The target is a phage head-tail adapter protein from Alphaproteobacteria.

Target sequence: MADELAGALNQRVAIETWVAARDAAGADTGHWQAAGPAYAAVVPDGAGGVAGEARRSRRRWLVTLRAPTVVSLTSRLIWNGRYLAVLAVESDPRRPDRVQLRCEGREA

Starting nanobody, numbered sequentially along the chain: QLQLVESGGGLVQAGGSMRLSCAASRNIELDFMGWHRQAPGKQRELVAKIYQDLTDYADSVKGRFTISRDNTKNTVYLQMNSLKVEDTAVYYCAAGEDFFVPNYWGQGTQVTVSS

Modelled complex:
């Protein structure tokens, strides 16, 4: 059977996940941990962020990954040299082989 | 700096409703906002989150709780319906600036649901 999803996942992303930690004084010392590369589809999501020049880098993206994935709301993606914040993780039960992420760009 | 102040907690009978408010000291349009709760002897858990027009909820509260916000008042709300004794906890407002990793927390408001 042809794997139509593999052909659509033509972008490379890096996944990072937040690892929470605290030091002896109770201060937050967490860090971003690499969770491996993945192939993705990355397309513009028409539901953009706020208007204005200072916020143009906050474009929204719809990102598709093969399921299962380690991505969660505390993950971020690195794509084309910029961070993508994960705003929502969505599954369609009619398509259990993939997960869609609503993301928003961030300045590095 | 961001200060968060919760209000609206108290005692309510099971099956009742309650609305929590979280007033922020500045505009929060670009912040990830959320409600967490901590019951005695348990870990703090996410209850609901909101970023602009996107919301999500813990499975244990879906259909009963609604998070919303009023950007003109820099305030986030949690409407809690059909309350259960298991919802008894201290409820905390939280904010994260760039990613959903909370950097700021309120002091908490107690919600007690009696049978």

All structures and outcomes here are computed predictions about the interface, and none has been checked by experiment.

What happens when the binder's Leu30 changes to Asp in CDR1 and Lys49 to Tyr in CDR2?

Prediction: A large gain, making this variant the baseline for further substitutions. Leu30 lies against target Arg55, whereas Asp30 only grazes Arg55 and Arg58. Tyr49 keeps lysine's contact with target Leu73 and adds a hydrogen bond to the Leu87 backbone. Either that bond or a negative charge near the arginines could help.

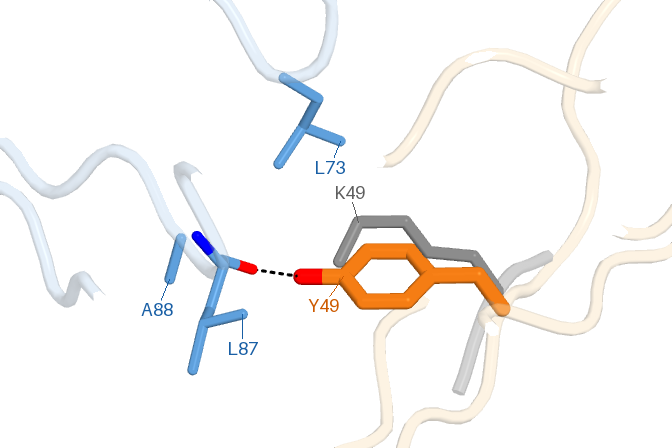
Lys49 to Tyr, with the old side chain gray, the new one orange, and target Leu73, Leu87 and Ala88 blue. Each close-up shows one of several predicted models, with close polar atoms joined by dashes; a bond that most other predictions lack is treated as absent in the text.

How does the binder fare with Asp30 to Glu and, in CDR2, Tyr51 to Leu?

Prediction: It ranks far lower. Tyr51 rests on target Leu87 and Glu104 and hydrogen-bonds to the latter, which leucine's side chain cannot do. The variant has no reliable placement, so the cause is uncertain.

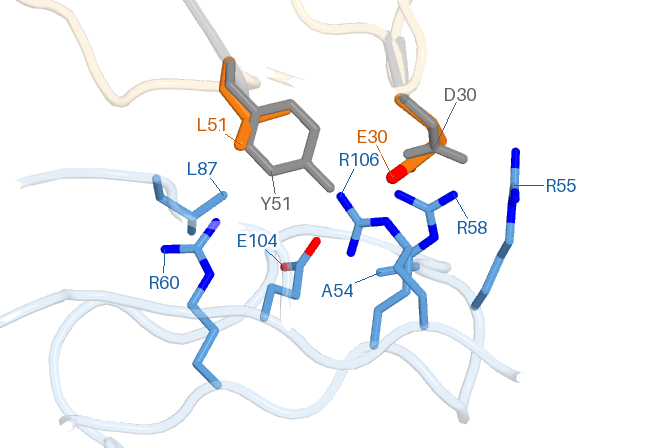
Tyr51 to Leu and Asp30 to Glu, overlaid on the baseline pose near target Arg55, Leu87 and Glu104.

What about Tyr51 to Phe, with Val101 to Pro in CDR3?

Prediction: The calculation strongly disfavors the pair and settles on no clear complex. Phenylalanine lacks the hydroxyl that bonds to target Glu104, and proline may distort the loop where valine meets target Trp18 and Trp32.

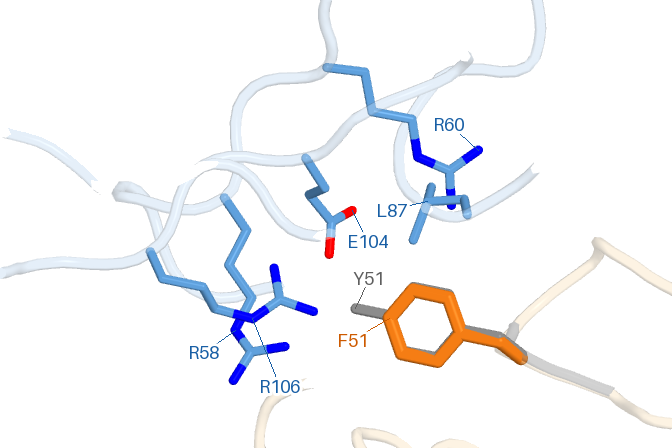
Tyr51 to Phe, overlaid on the baseline pose near target Leu87 and Glu104.

Does Leu54 to Ile, in CDR2, make a difference?

Prediction: It is predicted to boost binding and joins the baseline. Isoleucine keeps the contact with target Leu87 and also reaches Arg102, so branching nearer the backbone seems to fit this spot better.

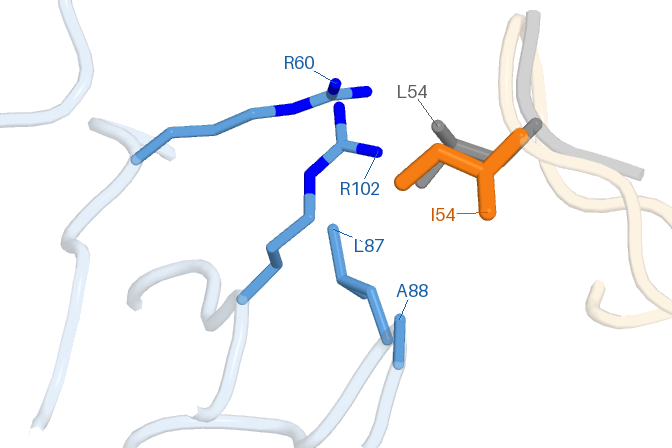
Leu54 to Ile beside target Leu87 and Arg102.

What follows from Val101 to Lys?

Prediction: A large predicted loss. Valine touches both target Trp18 and Trp32, while lysine keeps only Trp18. A long, charged side chain probably fits these aromatic rings less well than a compact one.

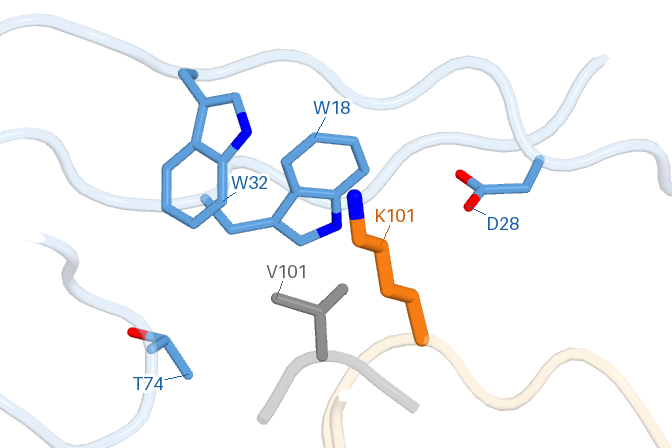
Val101 to Lys beside target Trp18 and Trp32.

How does Tyr51 to Leu combine with Phe100 to Trp in CDR3?

Prediction: The variant ranks far lower, with no dependable pose. In this baseline, Tyr51 hydrogen-bonds to target Arg58, Glu104 and Arg106, and Phe100 leans on target Leu73. Lost bonds, a bulkier ring or both could be responsible.

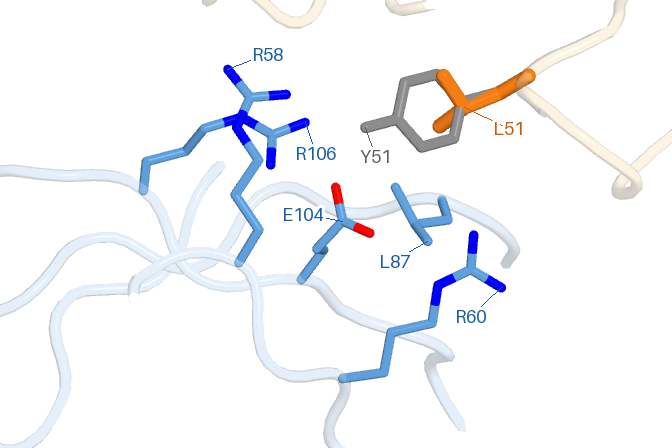
Tyr51 to Leu, overlaid on the baseline pose near target Arg58, Glu104 and Arg106.

What if CDR3 takes Phe99 to Ile and Phe100 to Ser?

Prediction: This is predicted to diminish binding sharply. Phe99 nestles among target Trp32, Arg76, Tyr83, Ala85 and Arg106. Removing its ring and the neighboring one plausibly costs much packing, although the variant cannot be placed with confidence.

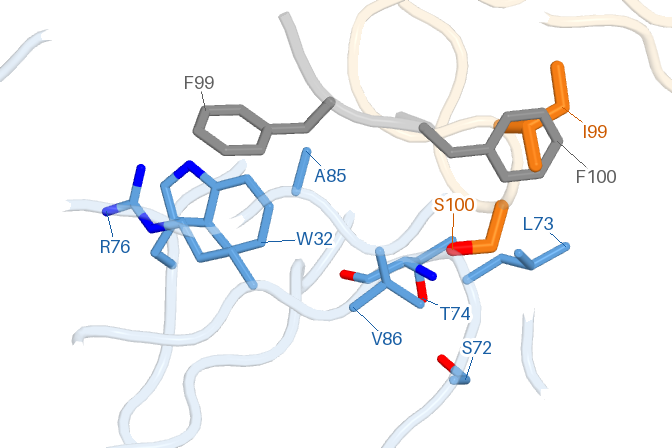
Phe99 to Ile and Phe100 to Ser, overlaid on the baseline pose near target Trp32, Leu73 and Arg76.

And Asp98 to Tyr with Phe100 to Tyr, in the same loop?

Prediction: The pair is heavily disfavored by the calculation. Asp98 makes a salt bridge to target Arg58 and a backbone hydrogen bond to Arg106. Tyr98 instead lies against target Trp32, Arg76, Ala85 and Arg106, while Tyr100 meets target Leu73 and Thr74. The binder shifts and its Tyr49 loses hold of target Leu73 and Leu87, so the new packing apparently comes at a price.

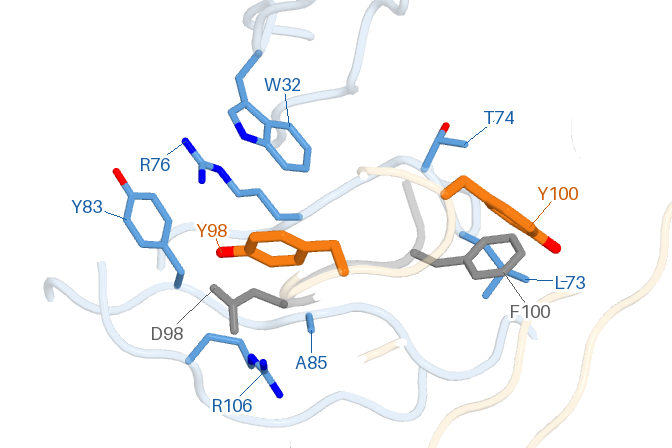
Asp98 to Tyr and Phe100 to Tyr beside target Trp32, Leu73 and Arg106.

Where do Phe32 to His, in CDR1, and Tyr51 to Trp leave the binder?

Prediction: It ranks far below the baseline, and its position is unresolved. Both original rings touch target Leu87, which may be poorly served by a more polar histidine or a larger tryptophan.

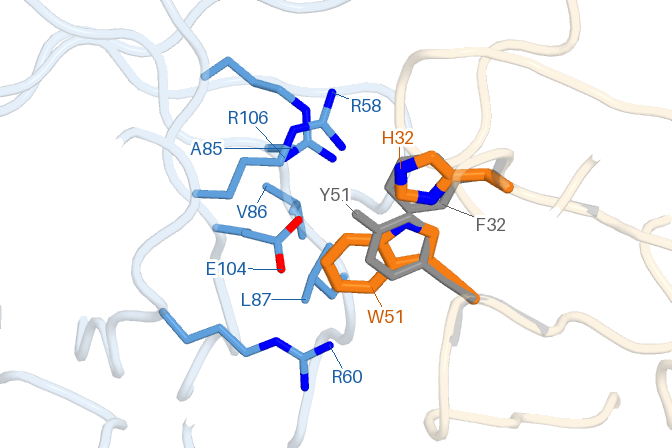
Phe32 to His and Tyr51 to Trp, overlaid on the baseline pose near target Leu87 and Glu104.

What comes of Tyr49 to Lys together with Gly96 to Ala in CDR3?

Prediction: A predicted gain, and both substitutions enter the baseline. Lys49 still touches target Leu73, and replaces tyrosine's bond to the Leu87 backbone with bonds to the Leu73 and Val86 backbones. Neither residue at binder position 96 makes steady contact. The binder's Phe32 moves from target Leu87 to Ala85 and Arg106, and its Asp98 loses the salt bridge to target Arg58. Neither substitution can take sole credit.

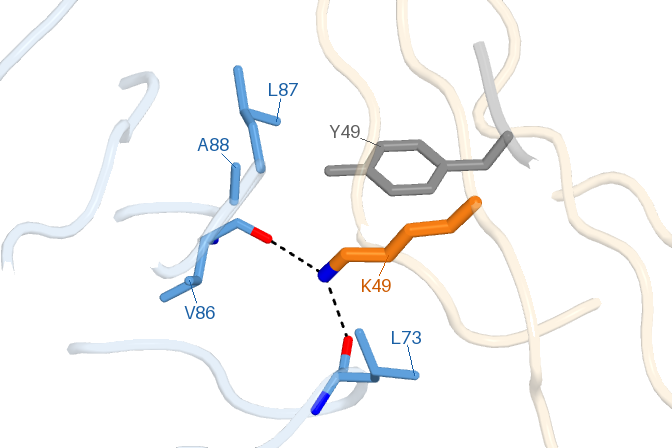
Tyr49 to Lys beside target Leu73, Val86 and Leu87.

How do Tyr51 to Arg and Phe99 to Ile compare with this baseline?

Prediction: Together they are predicted to be harmful. Arg51 forms a salt bridge with target Glu104 but approaches the like charges of Arg55, Arg58 and Arg60. Ile99 holds none of phenylalanine's contacts steadily.

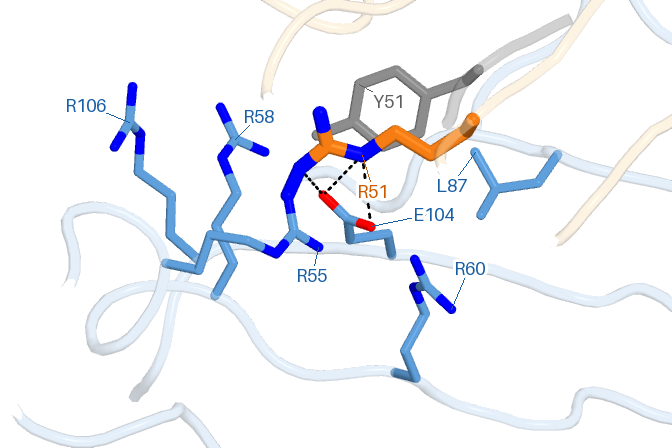
Tyr51 to Arg among target Arg55, Arg58, Arg60 and Glu104.

What is the effect of Phe99 to Gly with Phe100 to Tyr?

Prediction: A large predicted loss. Gly99 makes no lasting contact, and the ring at binder position 100 leaves target Leu87 for Trp32, Arg76 and Ala85. It seems an inadequate stand-in for Phe99.

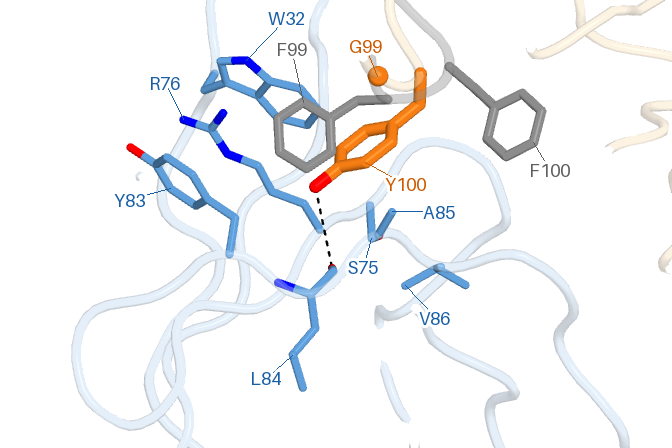
Phe99 to Gly and Phe100 to Tyr beside target Trp32, Arg76 and Ala85.

And Phe99 to Gly alone?

Prediction: It ranks lower. Glycine merely brushes target Ala85 and Arg106, the binder's Phe100 moves onto target Trp32 and Arg76, and its Asp98 loses a salt bridge to target Arg106. The drop is milder than in the previous variant, suggesting that Tyr100 adds harm there.

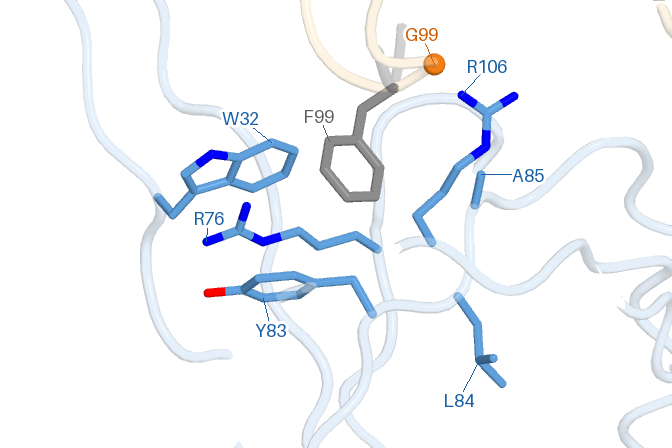
Phe99 to Gly beside target Trp32, Tyr83 and Arg106.

How does the binder respond to Lys49 to Ile?

Prediction: The substitution is predicted to diminish binding greatly. Isoleucine still touches target Leu73 but has no amino group to bond with the Leu73 and Val86 backbones. Nonpolar contact alone appears insufficient here.

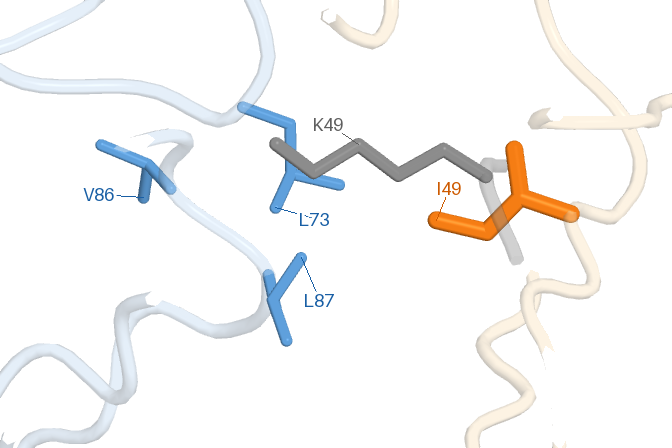
Lys49 to Ile beside target Leu73 and Val86.

What about Asp98 to Glu with Val101 to Gln?

Prediction: The calculation disfavors them. Glu98 keeps the salt bridge to target Arg106 and adds one to Arg58, while Gln101 still meets target Trp18 and Trp32. These contacts do not explain the loss.

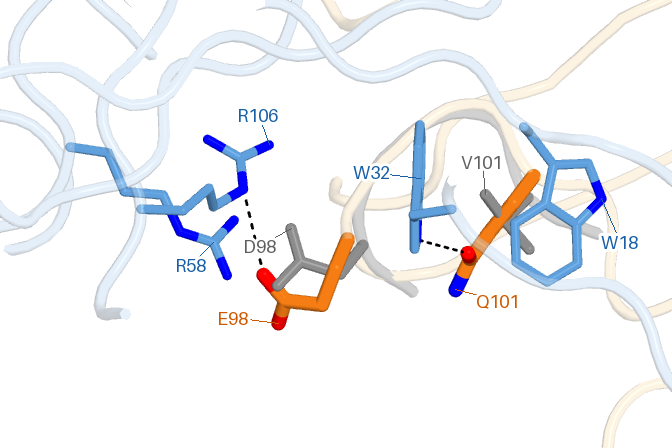
Asp98 to Glu and Val101 to Gln beside target Trp18, Trp32, Arg58 and Arg106.

What does Val101 to Leu do?

Prediction: It is predicted to be very harmful. Leucine touches both target tryptophans, but the binder's Lys49 loses its bond to target Leu73 and its Phe100 leaves target Leu87. The extra bulk may nudge the rest of the interface out of place.

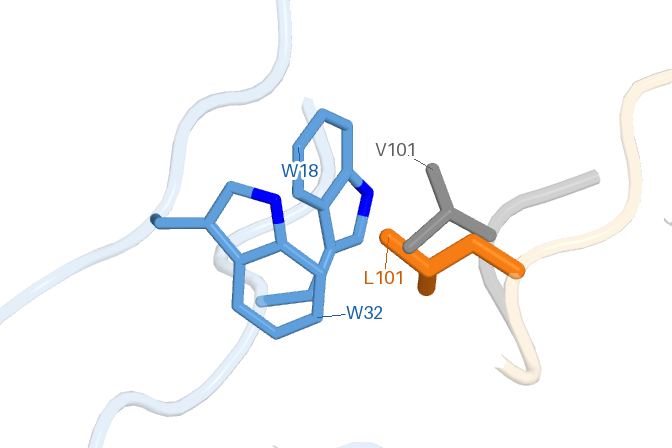
Val101 to Leu beside target Trp18 and Trp32.

How do Ile54 to Gly and Phe100 to Tyr fare?

Prediction: They rank far lower. Both positions give up their packing against target Leu87, leaving Gly54 faintly in touch with target Arg102, and Tyr100 with target Leu73 and Thr74. Either loss could contribute.

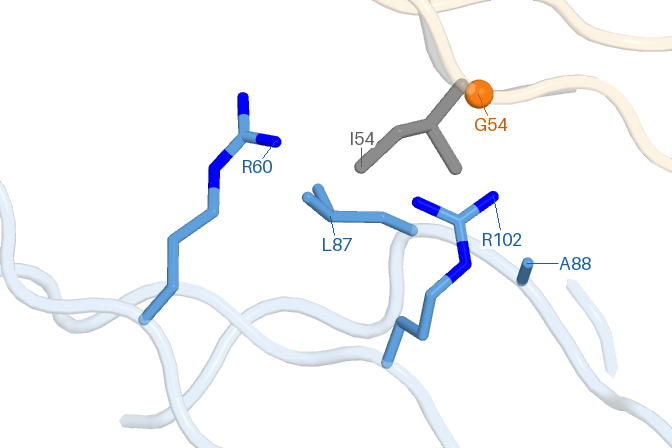
Ile54 to Gly beside target Leu87 and Arg102.

What happens with Tyr51 to Arg on its own?

Prediction: It is predicted to be harmless, ranking about level, and the baseline keeps tyrosine. Arginine retains the contact with target Leu87, and its salt bridge to Glu104 perhaps offsets repulsion from target Arg58 and Arg60. This points to Ile99 as the liability in their earlier pairing.

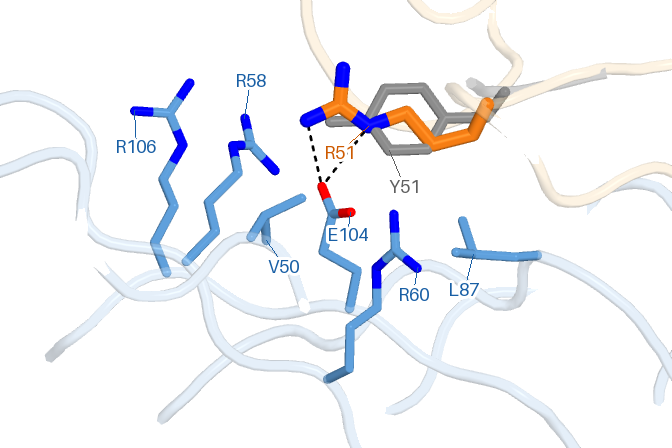
Tyr51 to Arg beside target Arg58, Arg60, Leu87 and Glu104.

What results from Phe99 to Ser and Phe100 to Asp?

Prediction: A large predicted loss. Ser99 has no stable contact, and Asp100 trades packing against target Leu87 for a hydrogen bond to the Val86 backbone. That bond apparently cannot make up for the missing rings.

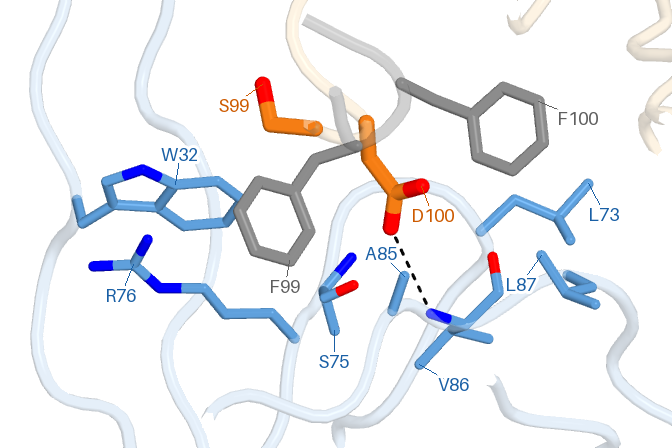
Phe99 to Ser and Phe100 to Asp beside target Trp32, Val86 and Leu87.

The best design overall carries Leu30 to Asp, Leu54 to Ile and Gly96 to Ala, with lysine restored at position 49. It ranks far higher than the start, and its interface is predicted with confidence.

Final sequence: QLQLVESGGGLVQAGGSMRLSCAASRNIEDDFMGWHRQAPGKQRELVAKIYQDITDYADSVKGRFTISRDNTKNTVYLQMNSLKVEDTAVYYCAAAEDFFVPNYWGQGTQVTVSS

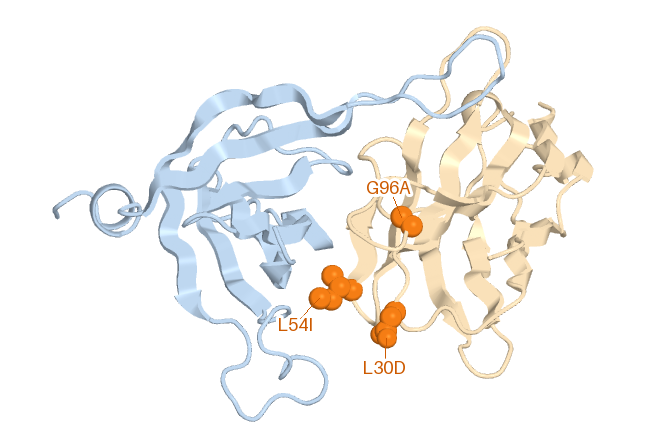
The final complex, with the target pale blue, the binder pale orange and side chains that differ from the start as orange spheres.

Against this target, the predictions favor close packing on the strands, supported by well-placed polar groups. In CDR3, they favor an aromatic Phe99 among target Trp32, Arg76, Tyr83, Ala85 and Arg106, and a compact, nonpolar Val101 against target Trp18 and Trp32. In CDR2, they favor Lys49 donating hydrogen bonds to the target backbone, a branched Ile54 against target Leu87 and Arg102, and a tyrosine or arginine at position 51 that both covers target Leu87 and bonds to Glu104.

The binder's Asp30, Phe32, Ala96, Asp98 and Phe100 also belong to the favored design, but the evidence is less direct because these positions change only in pairs. The calculations argue against removing the ring at 99, lengthening the side chain at 101 or making 49 purely nonpolar. More tentatively, they discourage leucine, phenylalanine or tryptophan at 51, glycine at 54 and tyrosine at 100.